# Minibinder design against a Thiomicrorhabdus substrate-binding domain-containing protein

Target sequence: MSSLFALCISAFILCSPVRADDILLLCNLNSASPITLSSQQLKRIYTMKTRVWSDGTPITVFTLQTSDPVHKLFTQKLLKTNIYQLDRIWNRLTFSGQGRPPIILDTEEEMLANLKETPGAIGYLSGEIDSSKDLHPIQIREP

Starting binder: SILDYVRMFKLIKEQGDDRDAEFLIRFLENGEGAELAGDPPETEEDKRLRPILAEEVKAWLAARRQ

The two are predicted to dock like this:
């Protein structure tokens, strides 16, 4: 009887970070599995260059107001751009008639409610949510 | 156009922080974020004025840090 089980796995000793500035990216799709997007796919969605999901569902894009700290964090960490640059891009879409900017919401409560109500929606929050069978976290895959 | 970037600089001076200014410098000098922006082709005047604006942003930022 020999107990030579060496635990060679990376330790699960890491504290789970509890961070107020974590951004949870969410979509409302009828999917059984986790949703993954590349950084470029996310950028194309938020600049209205991709307007449908792969299953054909129209994408409805929500944001918080430009002045919202959660929006700034989302823009910096996930879109990897600047809020004033993003505002300039959206204004061009509006004035050129080449598309519509995202739908702007006032609060995270409103964001969550609109995400739950809108099939094909994408948005973000600064915290965790209760489970919903149609709301899925999106993971960003780096190329 | 250069006028859009001048407006962006104005907003950064009024409402933004130093990191916003640093982003604008990188965008103007080396095109960071340009693929997302989808700007139309630059005019020759815009090409001439872009580095001049970049130096103005740098000077403004340097003056704030003293």
């Amino acid at each position: 009887m020999s107990s030579l089980f060496a635990l060679c796995i990376s330790a699960f000793i890491l504290c789970s970070p509890v961070r107020a500035d974590d951004i949870l990216l969410l979509c409302n799709l009828n999917s059984a599995s986790p949703i993954t997007l590349s950084s470029q796919q996310l950028k194309r969605i938020y600049t209205m260059k991709t307007r449908v999901w792969s299953d054909g569902t129209p994408i409805t894009v929500f944001t918080l107001q430009t002045s919202d700290p959660v929006h700034k964090l989302f823009t910096q960490k996930l879109l990897k751009t600047n809020i004033y640059q993003l505002d300039r891009i959206w204004n061009r879409l509006t004035f050129s008639g080449q598309g519509r900017p995202p739908i702007i919401l006032d609060t995270e409560e409103e964001m969550l409610a609109n995400l739950k109500e809108t099939p094909g929606a994408i948005g973000y929050l600064s915290g965790e949510i209760d489970s919903s069978k149609d709301l899925h976290p999106i993971q960003i895959r780096e190329p | 156009s250069i006028l859009d970037y001048v407006r962006m600089f104005k907003l950064i001076k009024e409402q933004g922080d130093d990191r916003d200014a640093e982003f604008l410098i990188r965008f103007l000098e080396n095109g960071e974020g340009a693929e997302l922006a989808g700007d139309p082709p630059e005019t020759e005047e815009d090409k001439r004025l872009r580095p001049i604006l970049a130096e103005e942003v740098k000077a403004w930022l340097a003056a704030r840090r003293q």

All structures and effects on binding described here are computed by a model, not measured.

1. The predicted effect of L36Y with P40D on binding is strongly detrimental, so the starting design remains the baseline, the best design so far. Binder L36, in helix 3, rests against target K43, T47, T81 and I89, while loop residue P40 grazes target R92. The variant cannot be placed reliably on the target. Tyrosine may be too bulky here, but the two mutations are not tested apart.

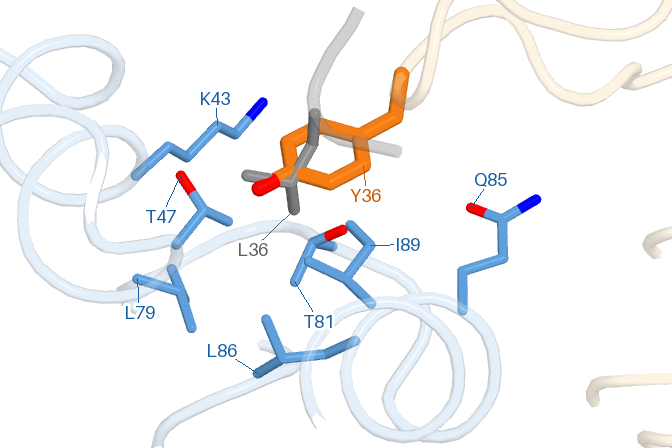
L36Y among target K43, T47, T81 and I89, with the old side chain gray, the new one orange and target residues blue. Only one of the repeated predictions is pictured each time, with dashes for its possible hydrogen bonds; the text counts only contacts that most of the models share.

2. Built from the baseline, the R19I variant is predicted to be much the weaker binder and is dropped. Binder R19, in helix 2, has no lasting contact with the target, and the variant has no dependable pose. The contacts do not explain the loss.

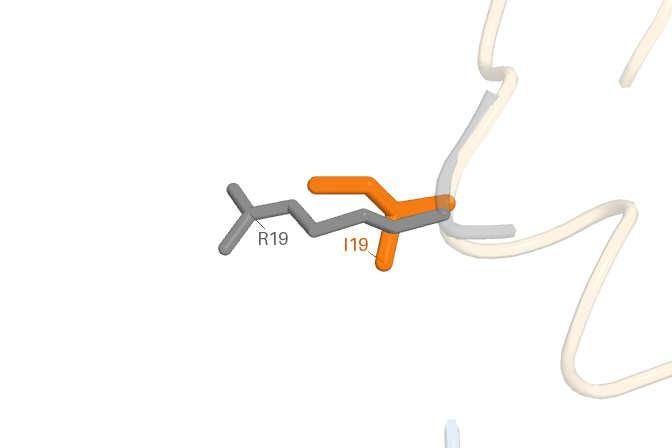
R19I overlaid on the earlier design's pose, with no target residue near enough to draw.

3. Per the model, binding after F23N moves sharply downward, and the baseline stands. Binder F23, in helix 2, lies against target T81, N82 and Q85. The small, polar asparagine may be unable to replace that packing in this setting, though the variant's placement is too uncertain to tell.

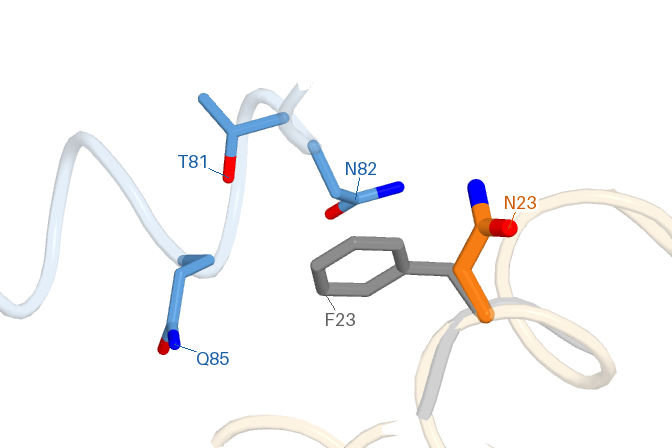
F23N overlaid on the earlier design's pose, beside target T81, N82 and Q85.

4. Predicted affinity for the variant with F23N and G33D goes up, and it becomes the baseline. Binder N23 hydrogen-bonds to the backbone of target Q76 and T81 and touches K80. Binder G33, a loop residue that only brushes target Q85, gives way to an aspartate paired with target K43. Binder D17 and R19 reach target Q76, while binder G16 and D20 lose polar contacts. Since F23N alone does badly in round 3, G33D makes the difference, perhaps by anchoring an arrangement that suits asparagine. G33D by itself is untested.

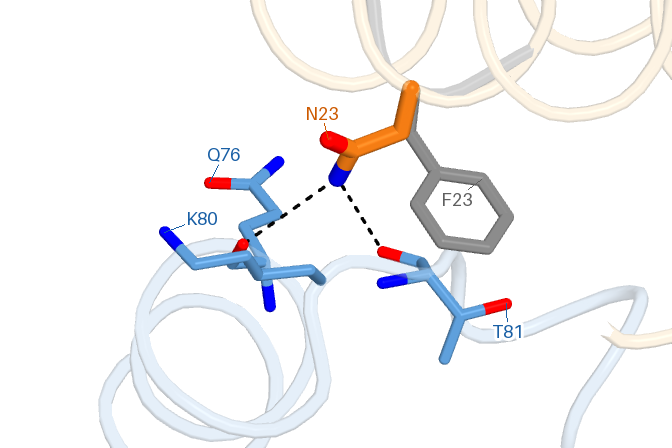
F23N near target Q76, K80 and T81, with the earlier binder overlaid on the variant's pose.

5. The modelled effect of L11F on binding is detrimental, so leucine stays. Binder L11, in helix 1, sits against target Y84, whereas phenylalanine hardly meets it. The rigid ring probably fits this spot less well than the branched leucine.

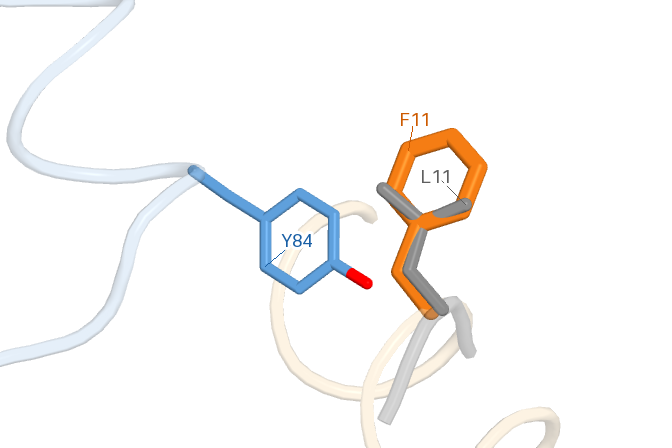
L11F beside target Y84.

6. The R19I variant, built from the current baseline, is predicted to be the stronger binder and is carried forward. Binder R19 by now lies against target Q76 and K77. Isoleucine keeps the Q76 contact, and binder Y5 gains packing against target R88. Removing a positive charge beside K77 may relieve repulsion. That benefit would be absent in round 2, where position 19 starts out of steady contact with the target.

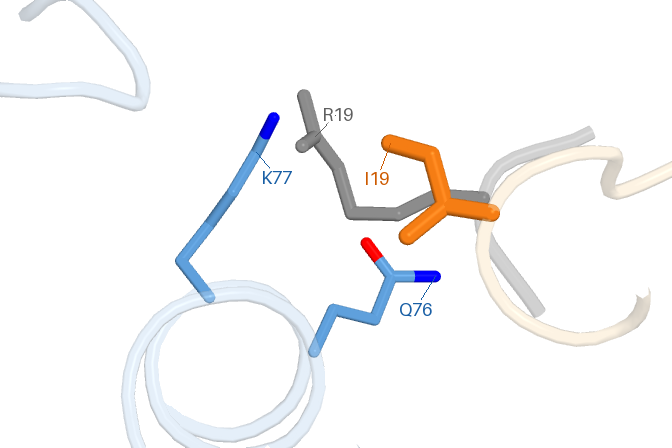
R19I beside target Q76 and K77.

7. Computed binding after M8W with D33N moves steeply downward, and neither is kept. Binder M8, in helix 1, contacts target N82, Y84 and Q85, and binder D33 forms a salt bridge with target K43. The model finds no convincing placement for the variant. Crowding by tryptophan, loss of the negative charge, or both could be responsible.

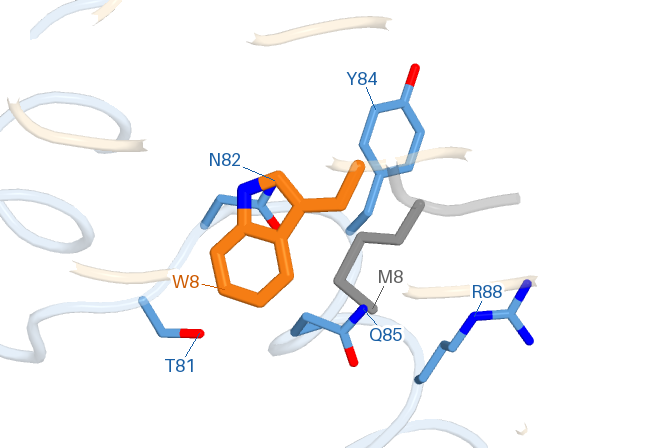
M8W among target N82, Y84, Q85 and R88.

8. Predicted affinity for the E35Y variant goes down, leaving the baseline unchanged. Binder E35, in helix 3, forms a salt bridge with target R44, while tyrosine only skims target K49. Binder M8 also loses contact with target N82. The ring seems to offer too little packing to repay the lost charge pair.

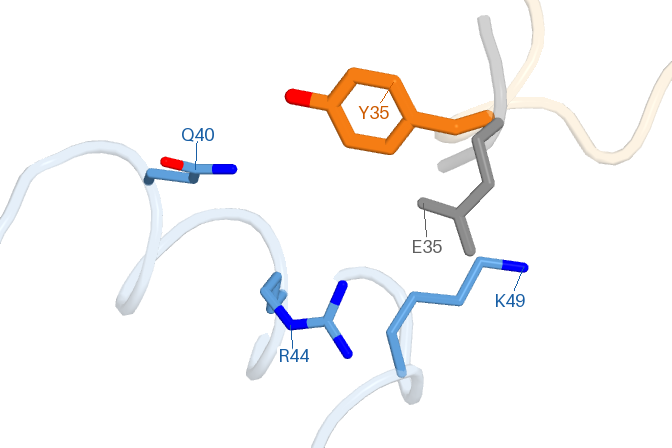
E35Y with target Q40, R44 and K49.

9. The predicted effect of Y5F with G38S is strongly detrimental, and both are discarded. Binder Y5, in helix 1, touches and hydrogen-bonds to target R88, but phenylalanine, lacking the hydroxyl, keeps no stable contact. In helix 3, S38 hydrogen-bonds to target R92, as the glycine backbone does. Despite new contacts from binder A34 and E35, packing is lost at target Y84 and I89. These losses may explain the result, which cannot be assigned to either mutation alone.

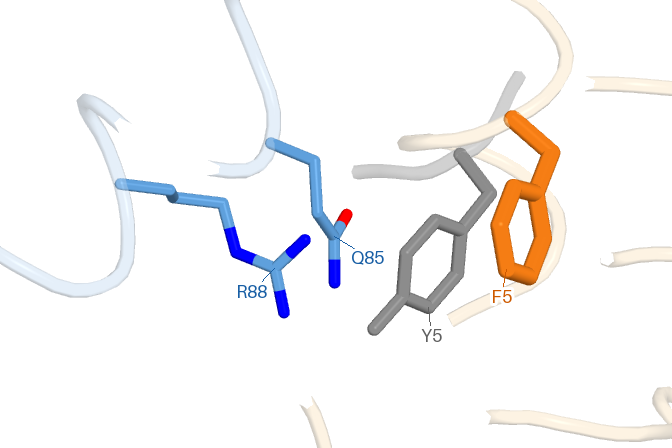
Y5F near target Q85 and R88.

10. Built from the baseline, the L11V variant is expected to be a far weaker binder and is set aside. Valine still touches target Y84, but binder Y5, M8 and I12 lose their packing against target R88, N82 and Y84, respectively. Shorter than leucine and less suited to a helix, valine may change how helix 1 sits.

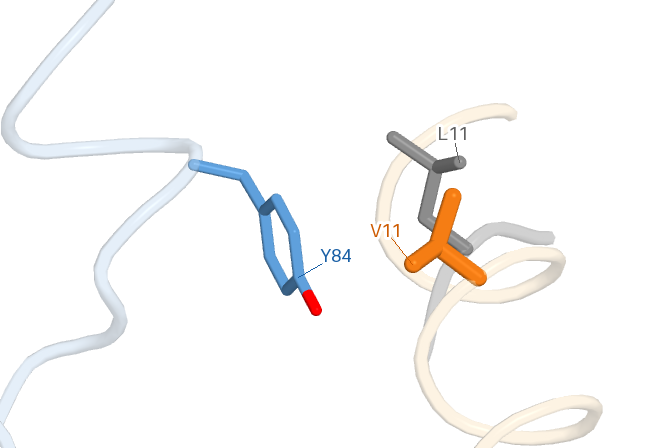
L11V beside target Y84.

11. Per the model, binding after L3A with I19E moves downward, so the baseline holds. Binder position 3, in helix 1, makes no consistent target contact either way. E19 keeps the contact with target Q76 and adds a salt bridge to K77, yet binder M8 and D20 lose packing against target Y84 and Q76. A new charge pair is thus no guarantee of a gain, though the cost could come from L3A.

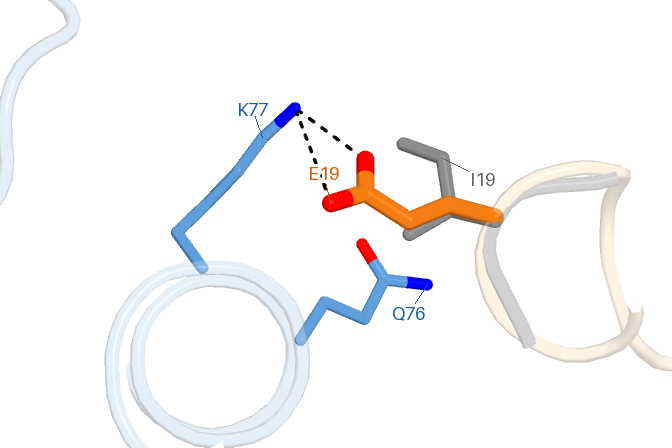
I19E beside target Q76 and K77.

12. Predicted affinity for the variant with D33Y and L36Y stays about the same, and it is not adopted. Binder Y33 trades the salt bridge for packing against target K43, L79, T81 and I89 and a hydrogen bond to the L79 backbone. Binder E32 takes over the pairing with K43. Binder Y36 keeps target K43 and R44 and exchanges K49 for T47. Gains and losses seem to cancel, so the bulk suspected in round 1 is tolerable in this setting.

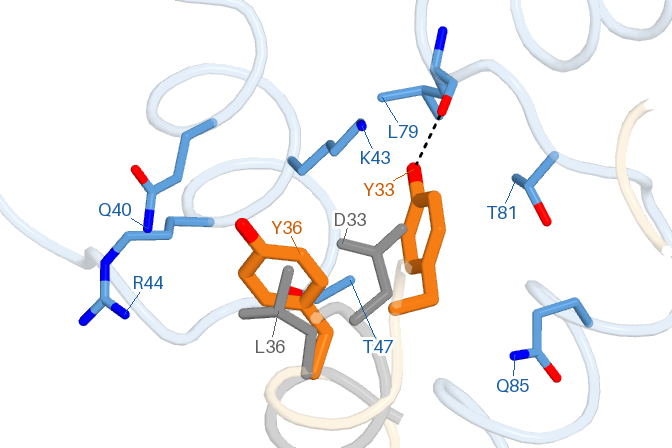
L36Y and D33Y among target K43, R44, T47, L79 and T81.

13. The computed effect of M8D on binding is favorable, and this variant becomes the baseline. Where methionine offers only packing, binder D8 hydrogen-bonds to target N82 and forms a salt bridge with R88 while still touching Y84. Binder Y5 lets go of target R88, and binder F27, E35 and L36 gain packing. A short acidic side chain appears to suit this polar, positively charged patch.

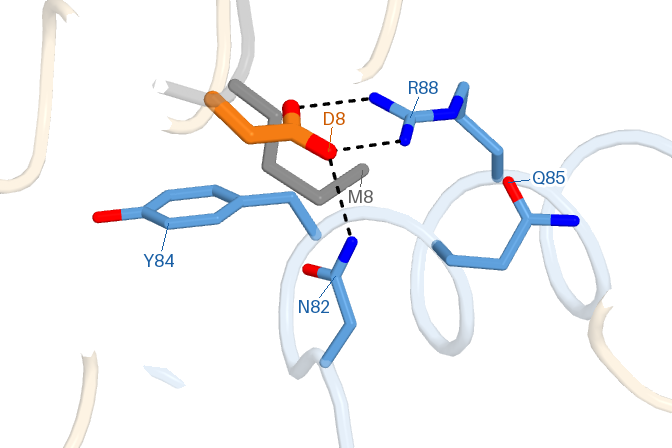
M8D among target N82, Y84, Q85 and R88.

14. The L11W variant, built from the new baseline, is predicted to be the weaker binder and is dropped. Tryptophan maintains contact with target Y84, but binder D8 loses both its Y84 packing and its hydrogen bond to target N82. With rounds 5 and 10, this suggests that position 11 depends on leucine's shape more than on hydrophobicity alone.

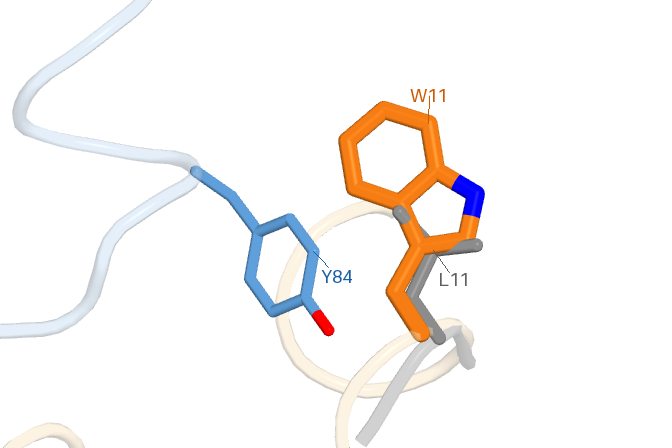
L11W beside target Y84.

15. Modelled binding after F27L moves downward, so phenylalanine stays. Binder F27, in helix 2, spans target N82 and Q85, while leucine reaches only Q85. The binder shifts on the target, its D8 loses the hydrogen bond to N82, and its R7 comes near the similarly charged target R88. The broad ring may help set the binder's orientation.

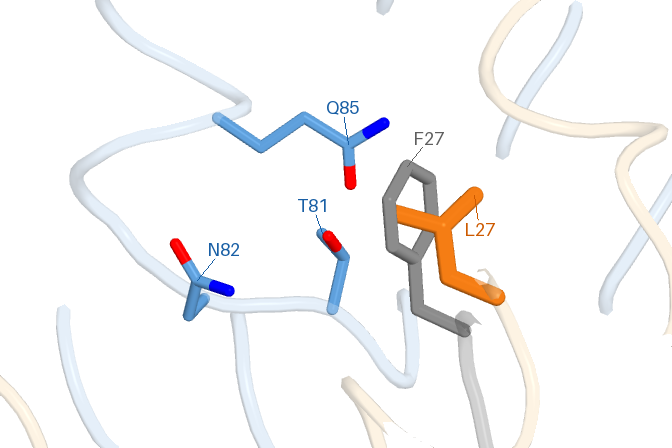
F27L with target T81, N82 and Q85.

16. Predicted affinity for the L24N variant goes far down, and it is not kept. Binder position 24, in helix 2, only grazes target N82 with either side chain. However, binder I12, F27 and E35 lose packing, and binder R7 and R26 approach the positive charges of target R88 and K43. Leucine may support the binder's own fold, which would make the effect indirect.

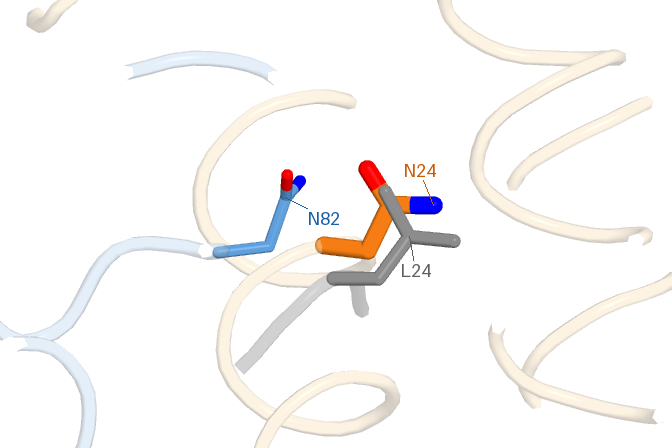
L24N near target N82.

The best design comes from round 13 and carries M8D, R19I, F23N and G33D. It is predicted to bind far better than the starting design, and its interface is modelled with confidence.

Final binder: SILDYVRDFKLIKEQGDDIDAENLIRFLENGEDAELAGDPPETEEDKRLRPILAEEVKAWLAARRQ

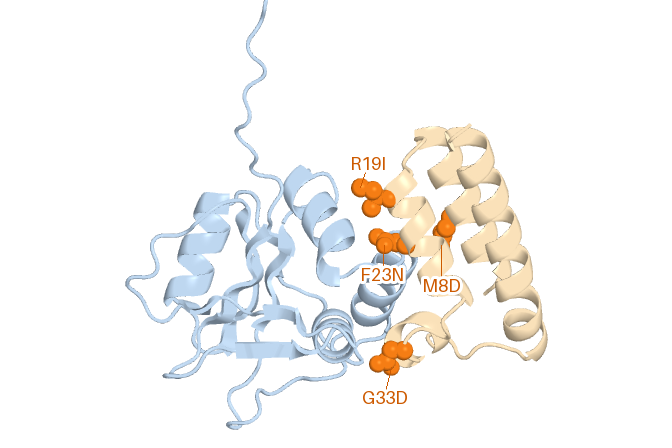
The whole final complex, with the target pale blue, the binder pale orange and side chains that differ from the start as orange spheres.

The predictions favor acidic binder side chains facing the target's basic ones: D4 and D8 at R88, D17 at K72, E32 at K43, E35 at R44, and D39 at R92. They also favor small polar groups for hydrogen bonding, with binder D8 at target N82, and binder D17, D20 and N23 at target Q76. N23 is favored only alongside binder D33, even though E32 holds the K43 salt bridge in the final model.

For packing, the predictions favor fit over size. Binder L11 and I12 cover target Y84, an uncharged I19 meets target Q76, the F27 ring spans target N82 and Q85, and L36 nestles among target K43, T47, T81, Q85 and I89. They disfavor valine or large aromatics at binder position 11, leucine in place of the ring at 27, tyrosine in place of the acid at 35, and asparagine at 24, despite that position's slight contact. Context matters too: both F23N and R19I lower predicted binding in the starting design, yet belong to the best one.